# Mutating a minibinder against ribosome-binding factor A

The target was ribosome-binding factor A from Phytoplasma.

Target sequence: MKNISIQRRTSLIKELMVGIINNVIQNDQIGHISITDVELSNDLSFSTIYYTILKDSKENLLLVANLIKENKKRIRSQLANELKQIKKIPDLIFKYDRSYEEGAKIDKILKDLKE

Starting binder sequence: QDDFEEYYRLIEIIAKLLIFKLKDKNKDYDKKLLREVYRLIKIFREVKEEFKKIFGKKNLSPKRKKYFEKRLIKALKKLFKRFLKLFEEIEGKQ

All structures and binding effects described here were predicted by computation, and none was measured.

## Trial 1

The L60M, R64Y variant showed essentially no change in predicted affinity. In the binder's loop, L60 had rested against target R98, S99 and E102, and methionine kept the last two. On binder helix 3, tyrosine touched target S99 as arginine had. The contacts were largely preserved, and the starting design remained the current lead.

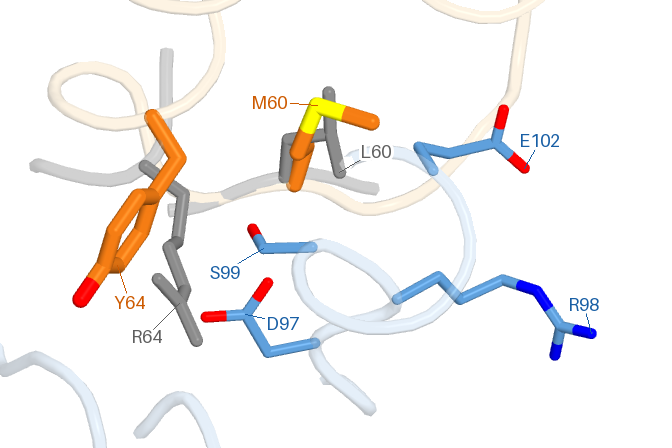
L60M and R64Y near target R98, S99 and E102, with old side chains in gray, new ones in orange and target residues in blue. These views use one predicted model apiece and draw its polar contacts as dashes; the text counts only contacts that most of the models share.

## Trial 2

F68R and L79Q together made the binder far inferior to the current lead in predicted binding. On binder helix 3, F68 had covered target S99, E102, G103 and I106, while L79 met target L113. The variant could not be placed reliably on the target. Polar side chains probably suited these largely nonpolar contacts poorly, though either mutation could have been responsible.

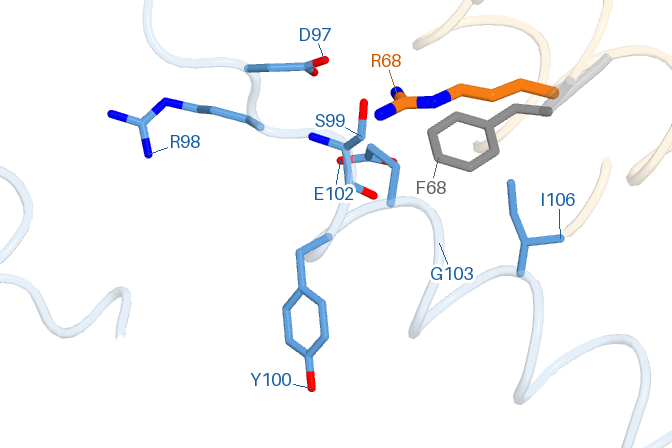
F68R near target S99, E102, G103 and I106, with the variant superimposed on the earlier design's pose.

## Trial 3

With E50W and L79Y built in, the binder was modelled as a looser partner. E50, on binder helix 2, had lain against target K105 and near the like charge of E102, and binder L79 had touched target L113. No dependable binding arrangement emerged, so crowding by the two large rings was only a possible explanation.

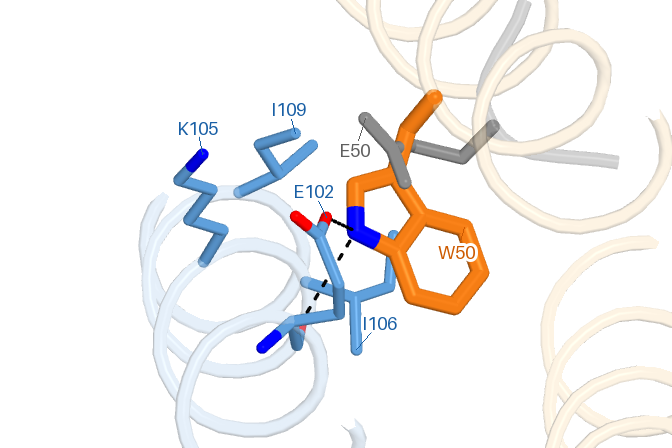
E50W beside target E102, K105, I106 and I109.

## Trial 4

When E50W was paired with K85R, predicted binding went down. K85, on binder helix 3, had only grazed target E115, and arginine preserved its charge. The binding arrangement was again uncertain. Tryptophan, shared with the previous trial, was the likelier cause, although it was never tested alone.

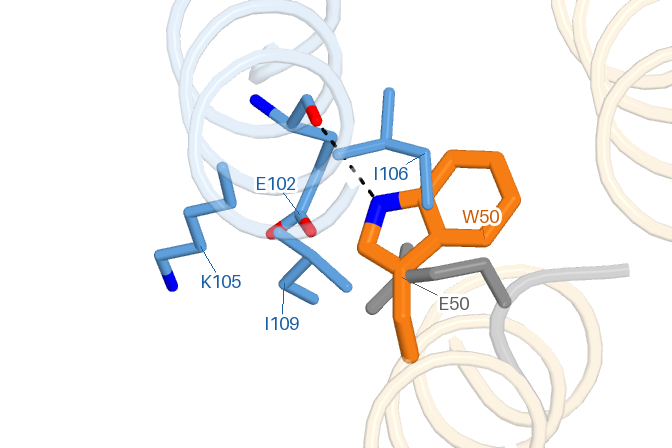
E50W with target residues E102, K105, I106 and I109.

## Trial 5

The S61A, L72Y, L79K variant showed a large loss in predicted affinity. Binder loop residue S61 had sat against D37 and Y50 on the target's strands, while L72 and L79 on binder helix 3 met target I106 and L113. The variant had no reliable placement. Losing a hydroxyl, enlarging a packed leucine or putting a charge beside a hydrophobic residue could each have hurt.

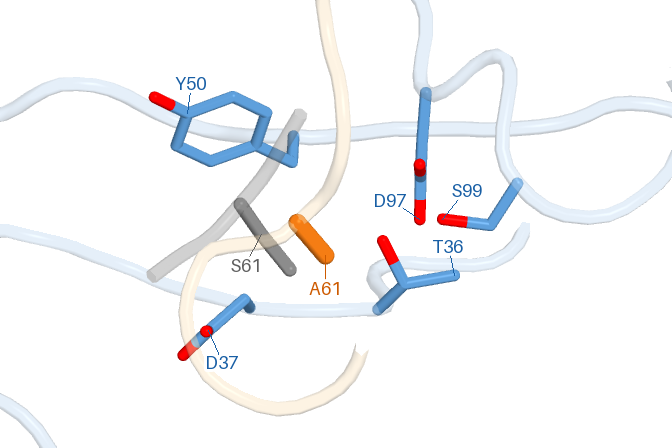
S61A near target T36, D37 and Y50.

## Trial 6

V47I and K58D made the binder superior to the current lead in predicted binding. On binder helix 2, isoleucine kept valine's contact with target I109 while offering more nonpolar surface. In the loop, K58 had touched target R98 and formed salt bridges with E101 and E102, whereas D58 merely brushed target K95. Binder A75 also replaced R71 against target L110.

Those salt bridges were evidently dispensable, though the contacts did not show which mutation helped. This variant became the current lead.

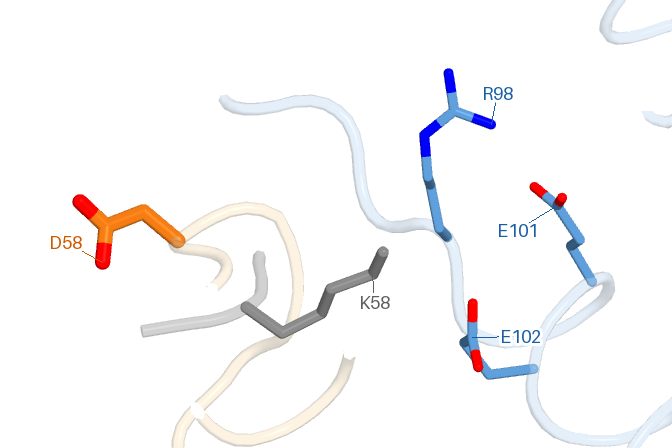
K58D near target R98, E101 and E102.

## Trial 7

Given K32E, K63R and K78L, the binder was expected to be about as tight a partner as before. Position 32 on helix 2 made no lasting target contact either way. On helix 3, R63 turned a glancing contact with target D37 into a salt bridge but lay near the positive target K14. L78 kept the contact with target L113 and added K114.

Binder R71 and K74 gained contacts with target L110, while R39 and I43 lost theirs with target D112. Gains and losses may have cancelled, and the mutations were not kept.

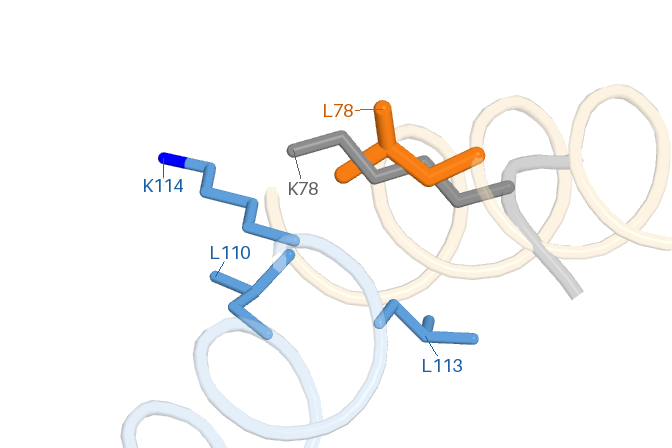
K78L beside target L110, L113 and K114.

## Trial 8

With P62K, R64M and L79A, all on binder helix 3, predicted binding went up. K62 stayed against target E39 and added a hydrogen bond through its backbone, plausibly because lysine has the amide hydrogen that proline lacks. M64 still touched target S99 but gave up arginine's hydrogen bond to it. A79 retained contact with target L113, and the backbone of binder D58 gained a hydrogen bond to target K95.

Better anchoring to the target's strands may have explained the gain. All three mutations entered the current lead.

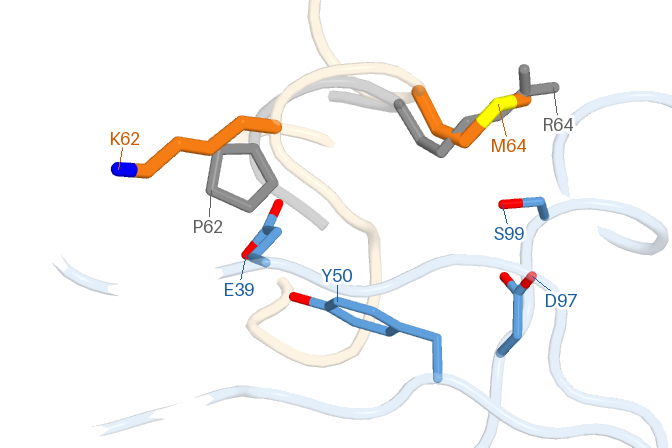
P62K and R64M near target E39, Y50, D97 and S99.

## Trial 9

The F68S, R71Y variant suffered a large drop in computed affinity. On binder helix 3, serine barely reached target E102 and I106, which the phenyl ring had covered along with S99 and G103. Y71 leaned on target L110, giving up arginine's contact with I106 and salt bridge with D107. Binder D58 and S61 also lost their hydrogen bonds to target K95 and D37. Removing both a broad packing surface and a charge pair probably unsettled the neighboring loop.

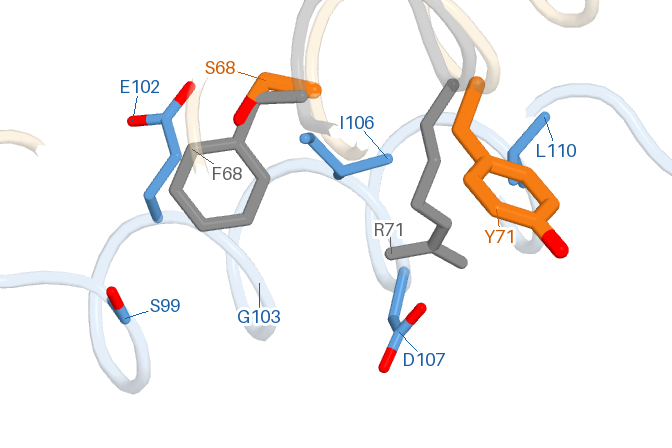
F68S and R71Y near target S99, E102, G103, I106, D107 and L110.

## Trial 10

D58R and S61D, both in the loop, left the binder far behind the current lead in modelled binding. Binder D58 had held target K95 through a salt bridge and a backbone hydrogen bond, and binder S61 had hydrogen-bonded to target D37. The variant could not be positioned with confidence. Repulsion was a plausible cause, since each mutation would have brought like charges together in the earlier arrangement.

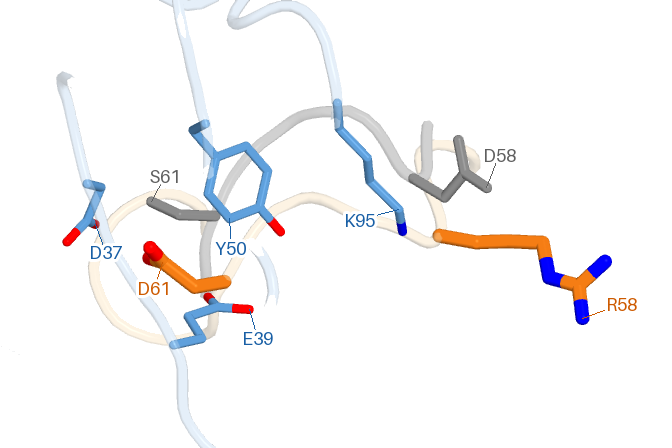
S61D and D58R near target D37, E39, Y50 and K95, with the variant overlaid on the earlier design's pose.

## Trial 11

Carrying K57H and S61H in its loop, the binder was predicted to be a much looser partner. Binder K57 had been near the like charge of target R98, and H57 made no persistent contact. H61 kept serine's contacts with target D37 and Y50 and added a hydrogen bond to E39. However, the backbone hydrogen bonds from binder D58 and K62 to target K95 and E39 disappeared. The bulkier ring may have won its new bond by displacing the backbone on either side.

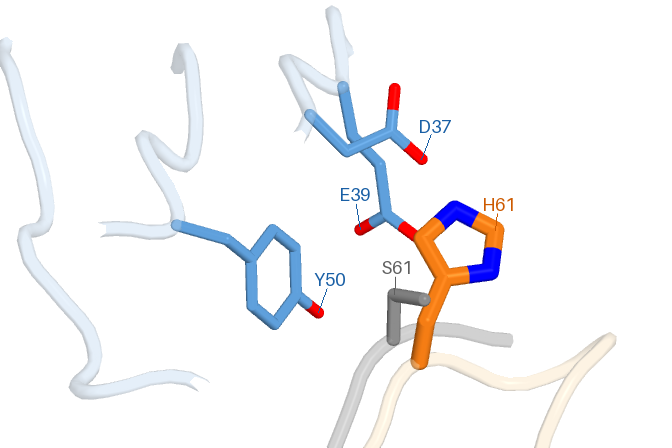
S61H beside target D37, E39 and Y50.

## Trial 12

When E50A and K78L were made, expected binding rose. On binder helix 2, alanine gave up the contact with target K105, removed a negative charge near target E102 and just reached I109. On helix 3, leucine replaced lysine against target L113, a natural hydrophobic match. Binder N59 gained a hydrogen bond to the backbone of target Y96.

K78L had brought no net gain with different companions in trial 7, so it could not take sole credit. Both mutations joined the current lead.

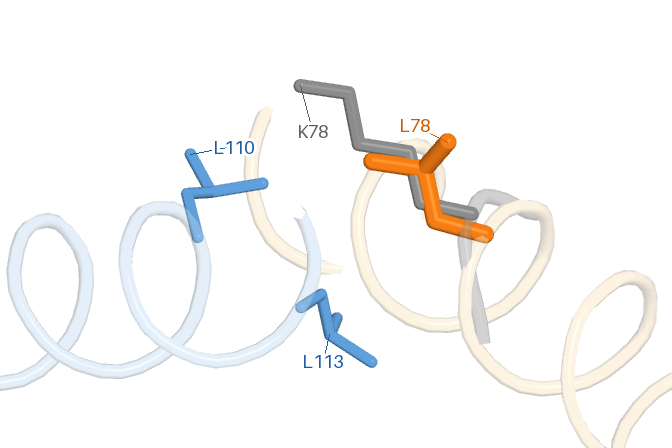
K78L next to target L110 and L113.

## Trial 13

The D30S, F68H variant showed a loss in predicted affinity. Position 30 on binder helix 2 had no consistent target contact, which pointed to position 68. Histidine hydrogen-bonded to the side chain and backbone of target S99 and still touched I106, but lost G103 and E102. Polar bonds apparently could not replace phenylalanine's wider nonpolar coverage.

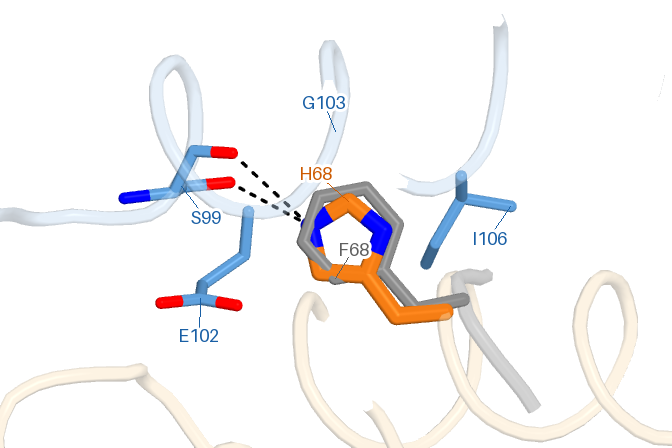
F68H near target S99, E102, G103 and I106.

## Trial 14

A15E and L60I left the binder on par with the current lead in computed binding. Position 15, on binder helix 1, made no regular contact with the target. In the loop, isoleucine kept leucine's contact with target E102 but lost R98 and S99. As in trial 1, position 60 seemed tolerant of another hydrophobic residue. Neither mutation was carried forward at this point.

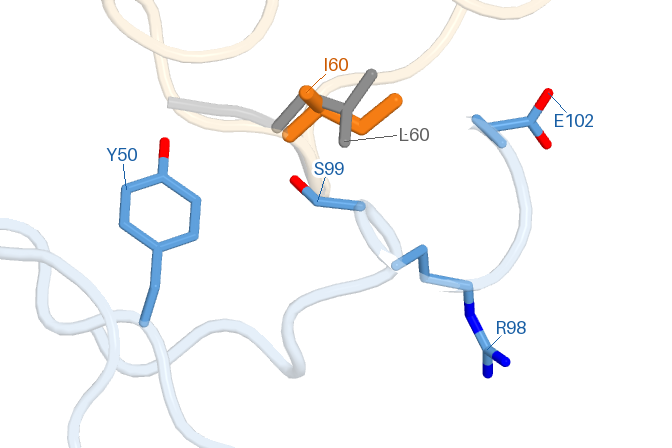
L60I near target Y50, R98, S99 and E102.

## Trial 15

With E46I and K57Y introduced, the binder was expected to be a weaker partner. On binder helix 2, I46 kept the contact with target I109 and removed a like charge near D112. In the loop, Y57 settled against target E102, which lysine had only skimmed. Binder R71 gained target I106, while binder I43 lost target D112. These mostly benign changes did not clearly explain the decline.

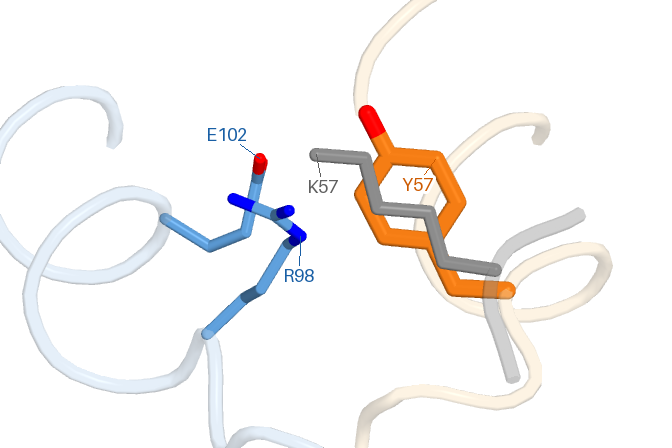
K57Y beside target R98 and E102.

## Trial 16

With A50E, F51V, K57S and L60I, predicted binding went up. On binder helix 2, the restored E50 again lay against target K105 and near E102, so that like charge was evidently tolerable. Position 51 had no lasting target contact before or after. In the loop, S57 dropped lysine's faint contacts with target R98 and E102, and I60 retained only E102.

Binder I54 newly reached target E102, perhaps because the smaller V51 let it settle closer. No single mutation could be credited, and all four were kept.

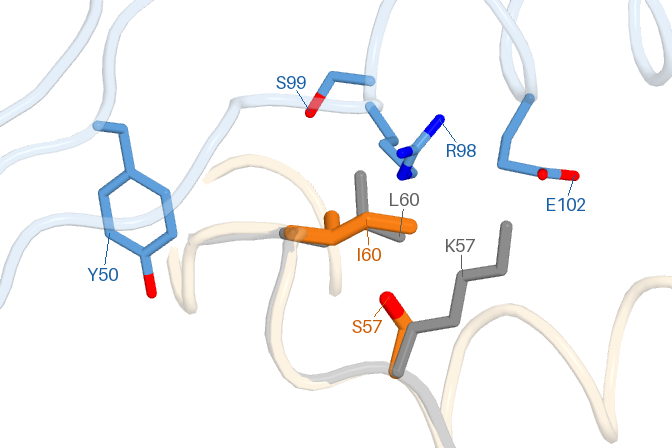
L60I and K57S near target Y50, R98, S99 and E102.

## What the target wants from a binder

The trial 16 variant was the best design overall, with a confidently modelled interface and far better predicted binding than the start. It carried V47I, F51V, K57S, K58D, L60I, P62K, R64M, K78L and L79A.

Final binder sequence: QDDFEEYYRLIEIIAKLLIFKLKDKNKDYDKKLLREVYRLIKIFREIKEEVKKIFGSDNISKKMKKYFEKRLIKALKLAFKRFLKLFEEIEGKQ

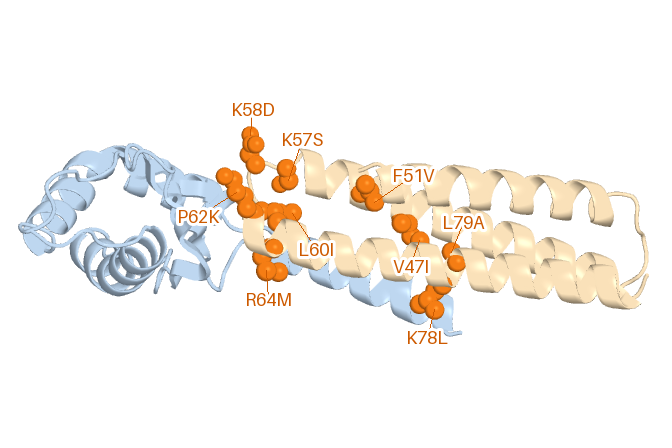
The final complex, with the target in pale blue, the binder in pale orange and side chains that differ from the start as orange spheres.

The predictions favored nonpolar side chains along the target's helix. Binder F68 covered target S99, G103 and I106, supported by I54 and L72 at I106. Binder I47 met target I109, A75 met L110, and I43 and L78 met L113. Around this strip, binder R71 paired with target D107, while R39 and R82 hydrogen-bonded to the backbone of target D112 and L113.

Toward the target's strands, the models favored aspartate at binder position 58 near target K95, a small serine at 61 bonded to target D37, and a residue at 62 whose backbone could bond to target E39. Binder N59 added bonds to the backbone of target Y96 and R98. Positions 60 and 64 were more forgiving.

The predictions argued against polar replacements for binder F68, tryptophan at 50, large polar residues at 79, and bulk or like charges at the loop's anchoring points. Since mutations always came in groups, these preferences remained inferences.